Fitting a minibinder to an HK97 gp10 family phage protein

The site on this HK97 gp10 family protein from Haloferuviridae posed a mixed chemical problem. It combined an exposed strand edge, whose backbone offered hydrogen bonds, with nonpolar helical surfaces and loops carrying both acidic and basic side chains. A binder had to cover the greasy parts without stranding polar groups away from water. All structures here were computed, and each effect on binding was a judgment from the modelled interface, not a measurement.

Target sequence: MLNAEVNARIDVSAADVLEAHRDRIKKAADLGVSVAREEVPVDTGTLKTSIFSPEFRGDDVVYGATAGNAAPMEYGTQPGHRPPIRPLADWAERIGKDRGFGIYVATQVIPEQGVQAQPYLRPSVERMRPWLDNHGLDL

Starting 68-residue minibinder: QHEVAVRISQGADLAALERAAERIRELIRRIERDDPNDPRLRRLRNALRELLPYIRRARARLRRRRAR

Computed backbone of the complex, before any changes:
Amino acid sequence: MLNAEVNARIDVSAADVLEAHRDRIKKAADLGVSVAREEVPVDTGTLKTSIFSPEFRGDDVVYGATAGNAAPMEYGTQPGHRPPIRPLADWAERIGKDRGFGIYVATQVIPEQGVQAQPYLRPSVERMRPWLDNHGLDL
Amino acid sequence: QHEVAVRISQGADLAALERAAERIRELIRRIERDDPNDPRLRRLRNALRELLPYIRRARARLRRRRAR
């Protein structure tokens, strides 16, 4: 009897099922943003602040970062990349070194070695997967 | 502006949508067994009629992305 009453509430349209699925994917993306904000390296806070809340873009939910260093931080760079000098000189001062250290990093170190990746989005995706597995679509 | 993004398709986790469709089928079978004239049956069958093509299209989109 109680099970029959609970099952009676599942008389829903396809639109209701798809909306619930859409909302569930959005909640997973909210977790992804939270994780990305925890994982991102913090310097001025500009990269962290540029992490935007999930948006619907057609059939997709999208989140990410828009700071100029978003891609190099996530993926790193190959040798030969020549970064802007002034931001690295400013960075050197923020970490307690002189600007000359930052200029050296920009003109010698990064072009010779590239930048090692410090992913912040990849870990967020890895955390969303078990969340989705544990939070199924309720009917 | 250079954006680095995670994109999550509604077709992601299609298994969840397929399980929802199977649950609707189970409900139809159960209700039909108890009362084949139950008005919920028409609505549940309509839900499947609309949901299954969506799942099929989403699966096809996913296969196209993998083939690239």
């Amino acid at each position: 009897m109680l099970n029959a009453e609970v099952n009676a509430r599942i008389d829903v349209s396809a639109a209701d099922v798809l909306e619930a699925h859409r909302d569930r994917i959005k909640k997973a993306a909210d977790l992804g943003v939270s994780v990305a904000r925890e994982e991102v390296p913090v310097d001025t806070g500009t990269l962290k602040t540029s992490i935007f809340s999930p948006e619907f873009r057609g059939d997709d939910v999208v989140y990410g970062a828009t700071a100029g260093n978003a891609a190099p931080m996530e993926y790193g760079t190959q040798p030969g990349h020549r970064p802007p000098i002034r931001p690295l000189a400013d960075w050197a001062e923020r970490i307690g070194k002189d600007r000359g250290f930052g200029i050296y990093v920009a003109t010698q170190v990064i072009p010779e070695q590239g930048v090692q990746a410090q992913p912040y989005l990849r870990p967020s995706v890895e955390r969303m997967r078990p969340w989705l597995d544990n939070h199924g679509l309720d009917l | 502006q250079h954006e680095v993004a995670v994109r999550i398709s509604q077709g992601a986790d299609l298994a969840a949508l397929e399980r929802a469709a199977e649950r609707i089928r189970e409900l139809i079978r159960r209700i039909e067994r108890d009362d084949p004239n139950d008005p919920r049956l028409r609505r549940l069958r309509n839900a499947l009629r609309e949901l299954l093509p969506y799942i099929r299209r989403a699966r096809a989109r996913l296969r196209r992305r993998r083939a690239r």

In the starting model, the binder's strand paired with the target backbone through binder residues V4, V6 and I8. A loop led into the binder's first helix, which, along with the second, lay against target residues I10 to H21 and the far end of the target chain. Every swap below was made in the binder, and each mutant was compared with the best design so far.

The first mutant carried R40I, in the second helix, and the predicted verdict was an impaired binder. R40 had only grazed target N7, yet with isoleucine the binder could not be placed reliably. So faint a contact did not explain the loss.

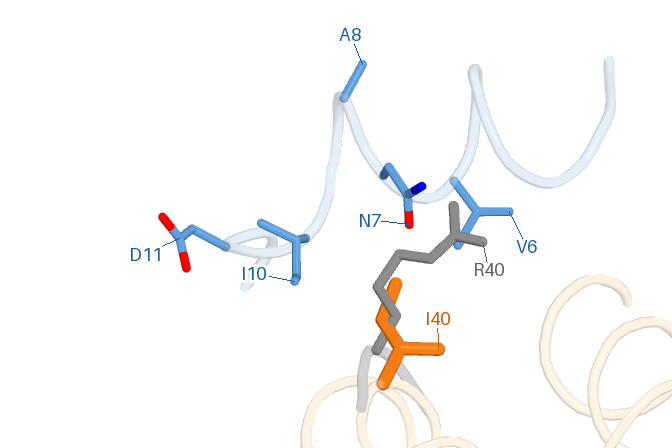
R40I near target N7, I10 and D11, with the old side chain in gray, the new one in orange and target residues in blue. Dashes in these pictures mark polar contacts in a single prediction; the text counts only contacts that most of the models share.

The L27R mutant, altered in the first helix, was predicted to bind better than the best design so far. L27 had rested on target I10, whereas arginine brushed target R9, I10, V12 and L139, and binder R23 gained a hydrogen bond to the backbone of target L137. A long, polar-tipped side chain may have suited these loops better. The swap was kept.

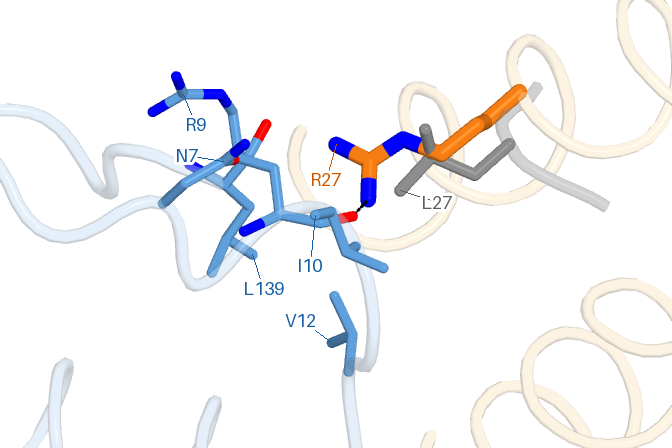
L27R with target R9, I10, V12 and L139.

With D13Y, in the loop after the strand, the modelled interface was likely far worse. D13 had formed a salt bridge with target R24, and the mutant had no dependable placement. Tyrosine could not supply the negative charge, a plausible cause.

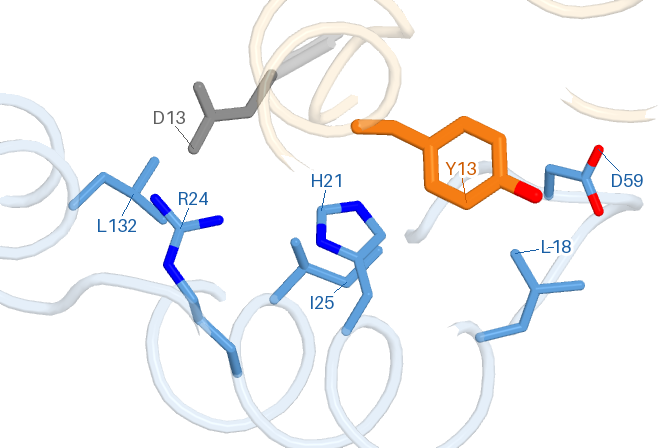
D13Y with target H21, R24, I25 and L132.

After Q10N, in the same loop, predicted binding deteriorated sharply. Q10 had touched target R22 and D59, with its backbone bonded to target H21 and to the D59 backbone. The shorter asparagine made side-chain hydrogen bonds to H21 and D59 but lost R22 and the backbone pairing, and binder R23 released target L137. The new bonds apparently did not make up for these losses.

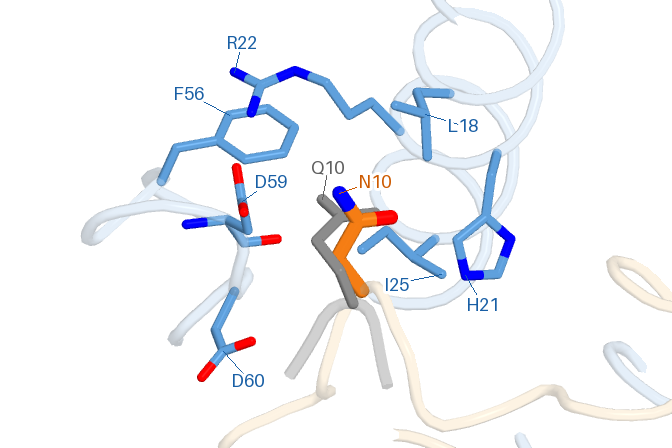
Q10N with target H21, R22, I25 and D59.

For Q10L, the computed verdict was an impaired binder. Leucine lay against target H21, I25 and D59, but the backbone hydrogen bonds of Q10 disappeared, as did the bond from binder R23 to target L137. Both replacements thus hinted that the seating of this loop's backbone mattered.

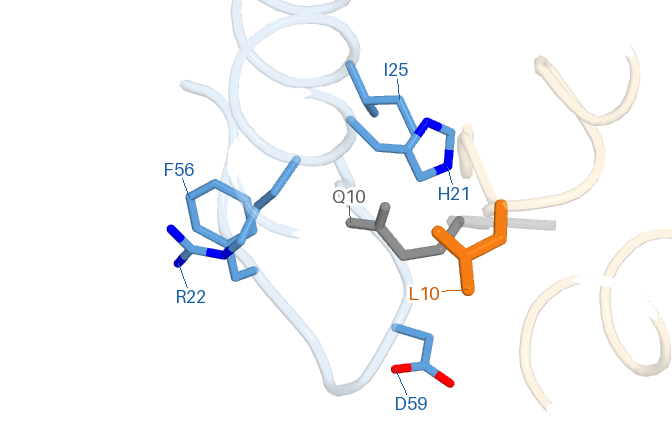
Q10L with target H21, R22, I25 and D59.

The mutant combining V4T, I8V and D13Y was predicted to be a far worse binder, with no trustworthy model of the complex. Binder V4 had nestled among target A70, A71, Y75 and L121, and binder I8 among target I25, A29, Y63 and M128. D13Y had been very damaging alone, so the strand swaps could not be judged.

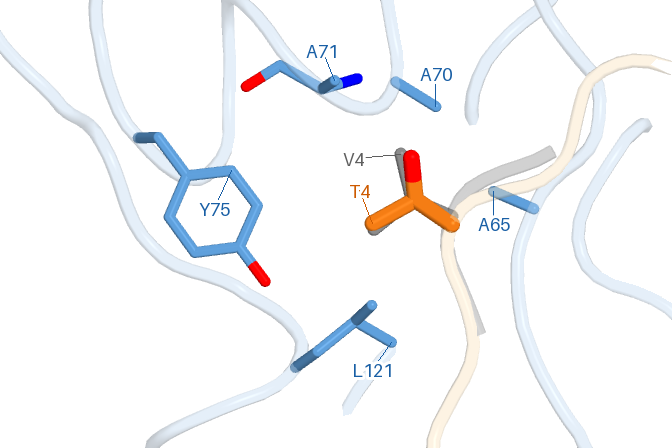
V4T, one of the mutant's swaps, with target A65, A70, A71, Y75 and L121.

With I8V, D13Y and Y54F together, the computed interface was again likely far worse, and the binder's position was uncertain. Y54, in the second helix, had leaned on target L18. Losing its hydroxyl and shortening I8 may or may not have added to the cost of D13Y.

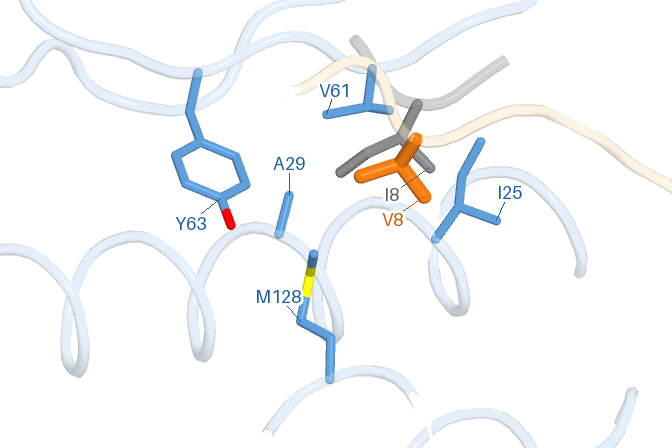
I8V, one of the mutant's swaps, with target I25, A29, V61, Y63 and M128.

After V4T alone, predicted binding fell steeply, and no reliable arrangement emerged. Threonine has the branched shape of valine but replaces a methyl with a hydroxyl. In this sequence, that group may have been poorly accommodated beside target Y75 and L121.

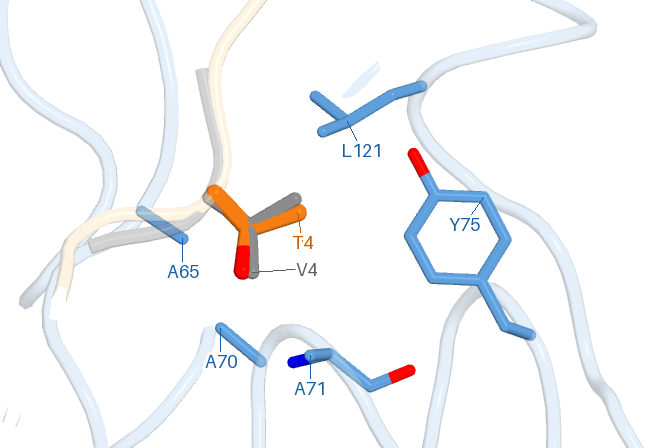
V4T with target A65, A70, A71, Y75 and L121.

The predicted verdict on I8L was an impaired binder. Leucine retained the backbone bond to target V61 and the contacts with target I25, A29 and M128, but lost target Y63, while binder R43 stopped resting against target D11. Isoleucine, which branches nearer the backbone, seemed to fit this hollow more fully.

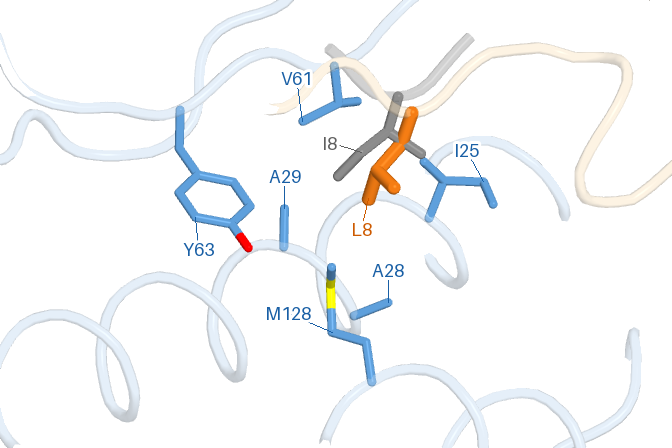
I8L with target I25, A29, V61, Y63 and M128.

The mutant with V4T, Q10L and G11Y was predicted to be a better binder, and it became the best design so far. T4 gave up target Y75 and L121 but hydrogen-bonded to the backbone of target A71. L10 now preserved the backbone bonds of Q10 and lay against target R22, I25, F56, D59 and V61. Y11 touched and hydrogen-bonded to D59, where glycine had made no lasting contact, although binder R7 lost its salt bridge with target D60.

V4T and Q10L had each been harmful alone, so their effects depended on context. Tyrosine may have steadied the loop, but G11Y was never tested separately and the gain belonged to the combination.

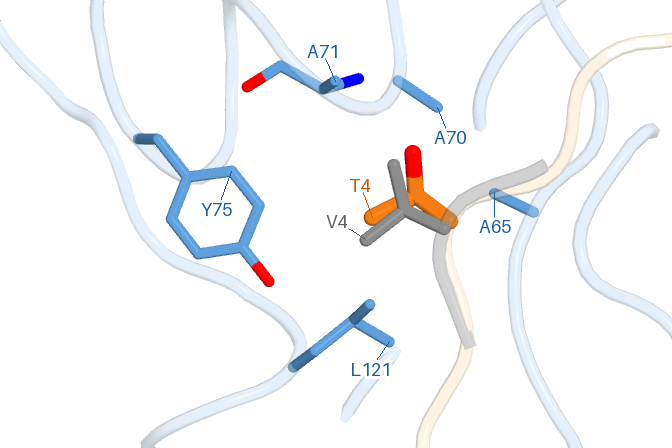
V4T, one of the mutant's swaps, with target A65, A70, A71, Y75 and L121.

When D13Y was made in this new background, the modelled interface was likely far worse. The ring reached target I25 and L132, but the salt bridge with target R24 was gone and binder I8 lost target Y63. Nonpolar contact appeared to be a poor substitute for the charge pair.

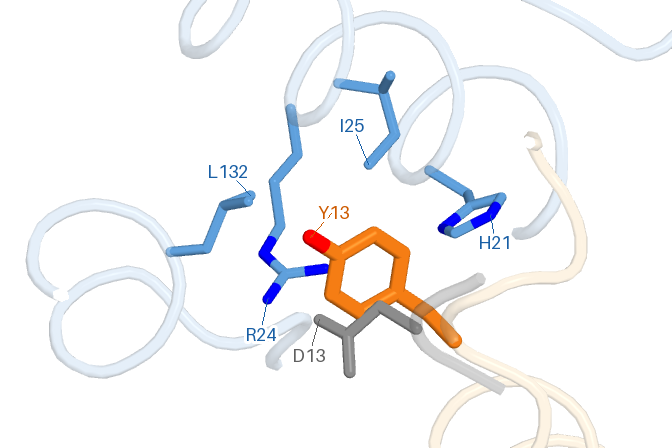
D13Y with target H21, R24, I25 and L132.

After D38A, in the loop between the helices, predicted binding remained comparable. Neither side chain engaged the target consistently, which probably explained the tolerance. The swap was not carried forward.

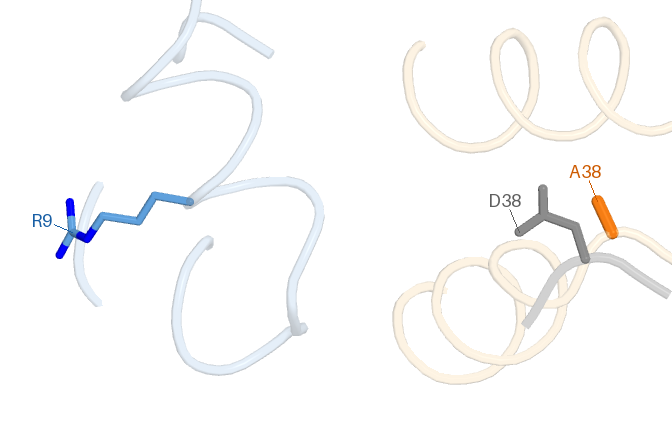
D38A near target R9.

For A16M, in the first helix, the computed verdict was a badly impaired binder. Methionine kept alanine's contact with target L137 and added target H21, but binder L17 lost H21, binder I24 lost target V12 and binder I8 lost target Y63. The long side chain may have nudged the helix out of place.

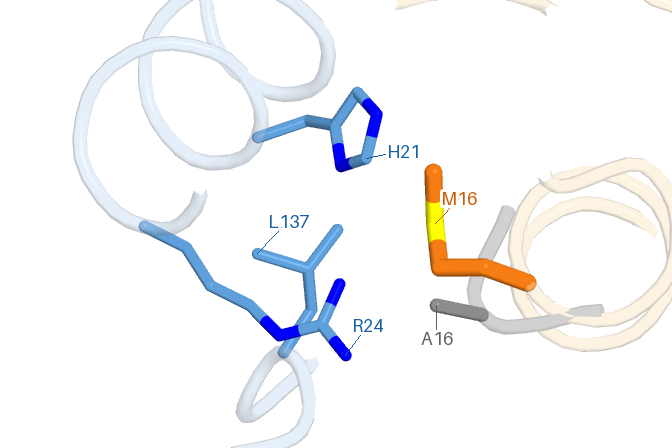
A16M with target H21, R24 and L137.

The mutant bearing T4A, A12S and E26R was predicted to bind far worse than the best design so far. Alanine kept the strand pairing with target A65 but could not make threonine's bond to target A71. Binder positions 12 and 26 had no persistent contacts before or after, while binder I24 lost target V12 and binder R65 its salt bridge with target D60. No single swap could be blamed.

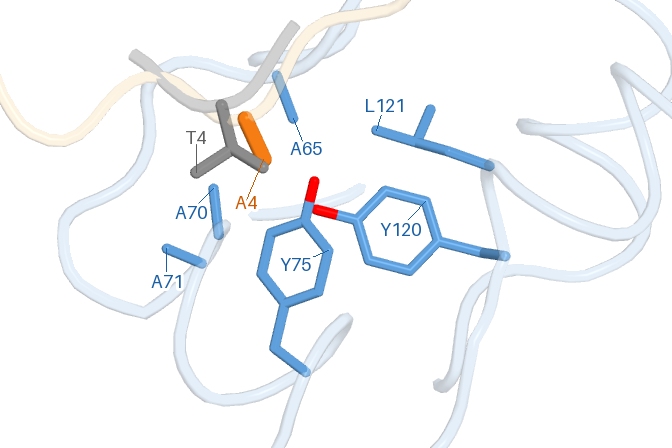
T4A, one of the mutant's swaps, with target A65, A70, A71, Y75 and L121.

With L17M, in the first helix, the modelled interface was likely far worse. Methionine met target L18 and H21 just as leucine had, though binder L51 lost L18. A branched side chain may have organized this cluster better, but the contacts hardly accounted for so large a drop.

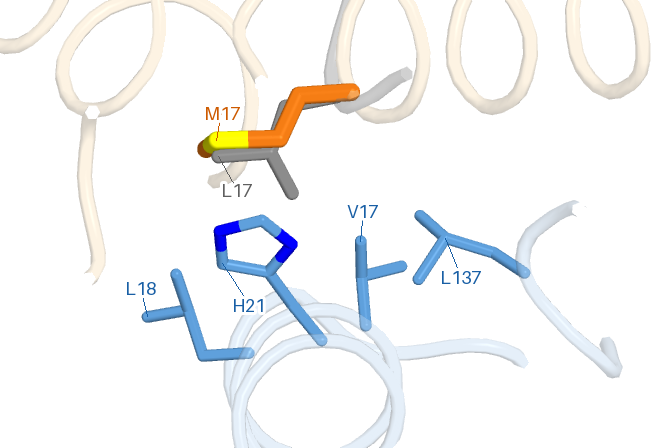
L17M with target V17, L18, H21 and L137.

After E3A, just before the strand, predicted binding deteriorated. E3 had lain against target F52 and formed a salt bridge with target R57, whereas alanine merely skimmed target A65 and T66. Both the reach and the charge of glutamate probably helped here.

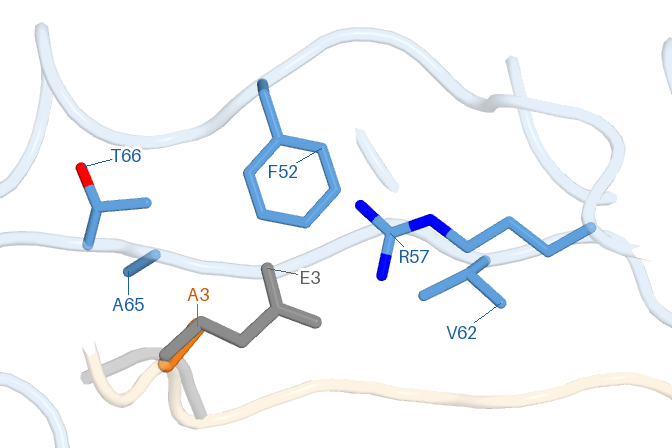
E3A with target F52, R57, A65 and T66.

The predicted verdict on R40H was an improved binder, and the swap was kept. Arginine had held no stable contact, but histidine settled against target I10 and D11 and hydrogen-bonded to D11. Binder R27 also gained a bond to the backbone of target I10. A compact polar ring seemed to offer both surface contact and a hydrogen bond, which the earlier isoleucine could not have combined.

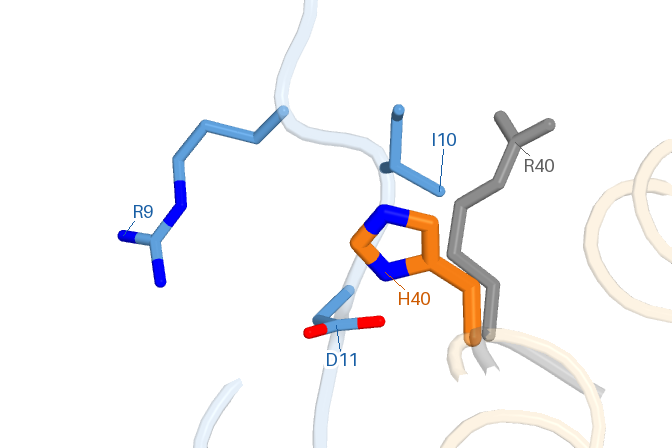
R40H with target R9, I10 and D11.

The mutant with V6D, R23T and H40E was predicted to be a far worse binder. In the strand, D6 kept its backbone pairing and touched target V125, but lost valine's side-chain contacts with target Y63 and L121. T23 met target L139 in place of arginine's bond to target L137, and E40 let go of target I10 and D11. A charge in a greasy patch and an acid near D11 were both plausible costs, though neither was isolated.

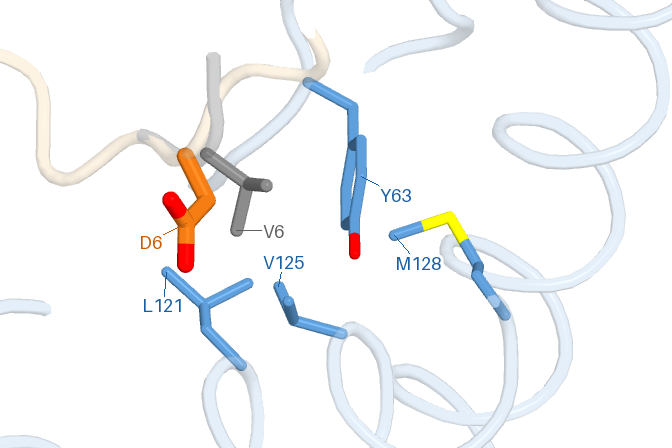
V6D, one of the mutant's swaps, with target Y63, L121, V125 and M128.

With A5E, I8L and A16P, the computed interface was likely equal to that of the best design so far. Where alanine had only brushed the target, E5 touched target F52 and V62 and took over the salt bridge with target R57 from binder E3, which shifted toward target A71 and Y75. L8 again lacked target Y63, and P16 kept target L137. Gains may have offset losses, and the swaps were not retained.

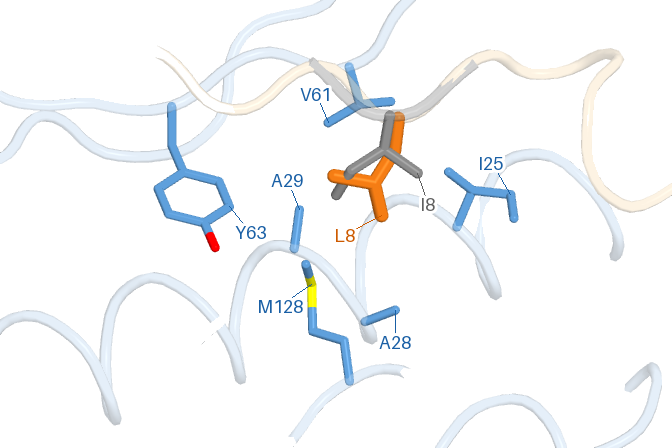
I8L, one of the mutant's swaps, with target I25, A29, V61, Y63 and M128.

The best design overall therefore carried V4T, Q10L, G11Y, L27R and R40H. It was predicted to bind far better than the starting design, and its interface was modelled with confidence.

Final sequence: QHETAVRISLYADLAALERAAERIRERIRRIERDDPNDPHLRRLRNALRELLPYIRRARARLRRRRAR

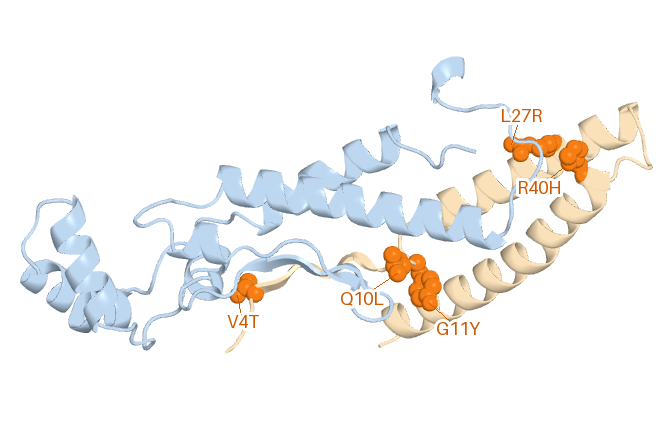
The final complex, with the target in pale blue, the binder in pale orange and side chains that differ from the start as orange spheres.

The predictions favored a binder strand paired with target V61, Y63 and A65, with nonpolar V6 and I8 covering the adjoining helices. They favored binder T4 and L10 only in the combination that included Y11 beside target D59. Acidic side chains suited the target's arginines, with binder D13 facing R24 and binder E3 facing R57.

On the binder's helices, the models preferred a compact residue at 16, leucine at 17, arginines at 23 and 27 to reach the target's loop backbones, and histidine at 40 against target I10 and D11. They argued against tyrosine at binder position 13, methionine at 16 or 17, asparagine at 10, isoleucine at 40 and, less directly, a charge at 6.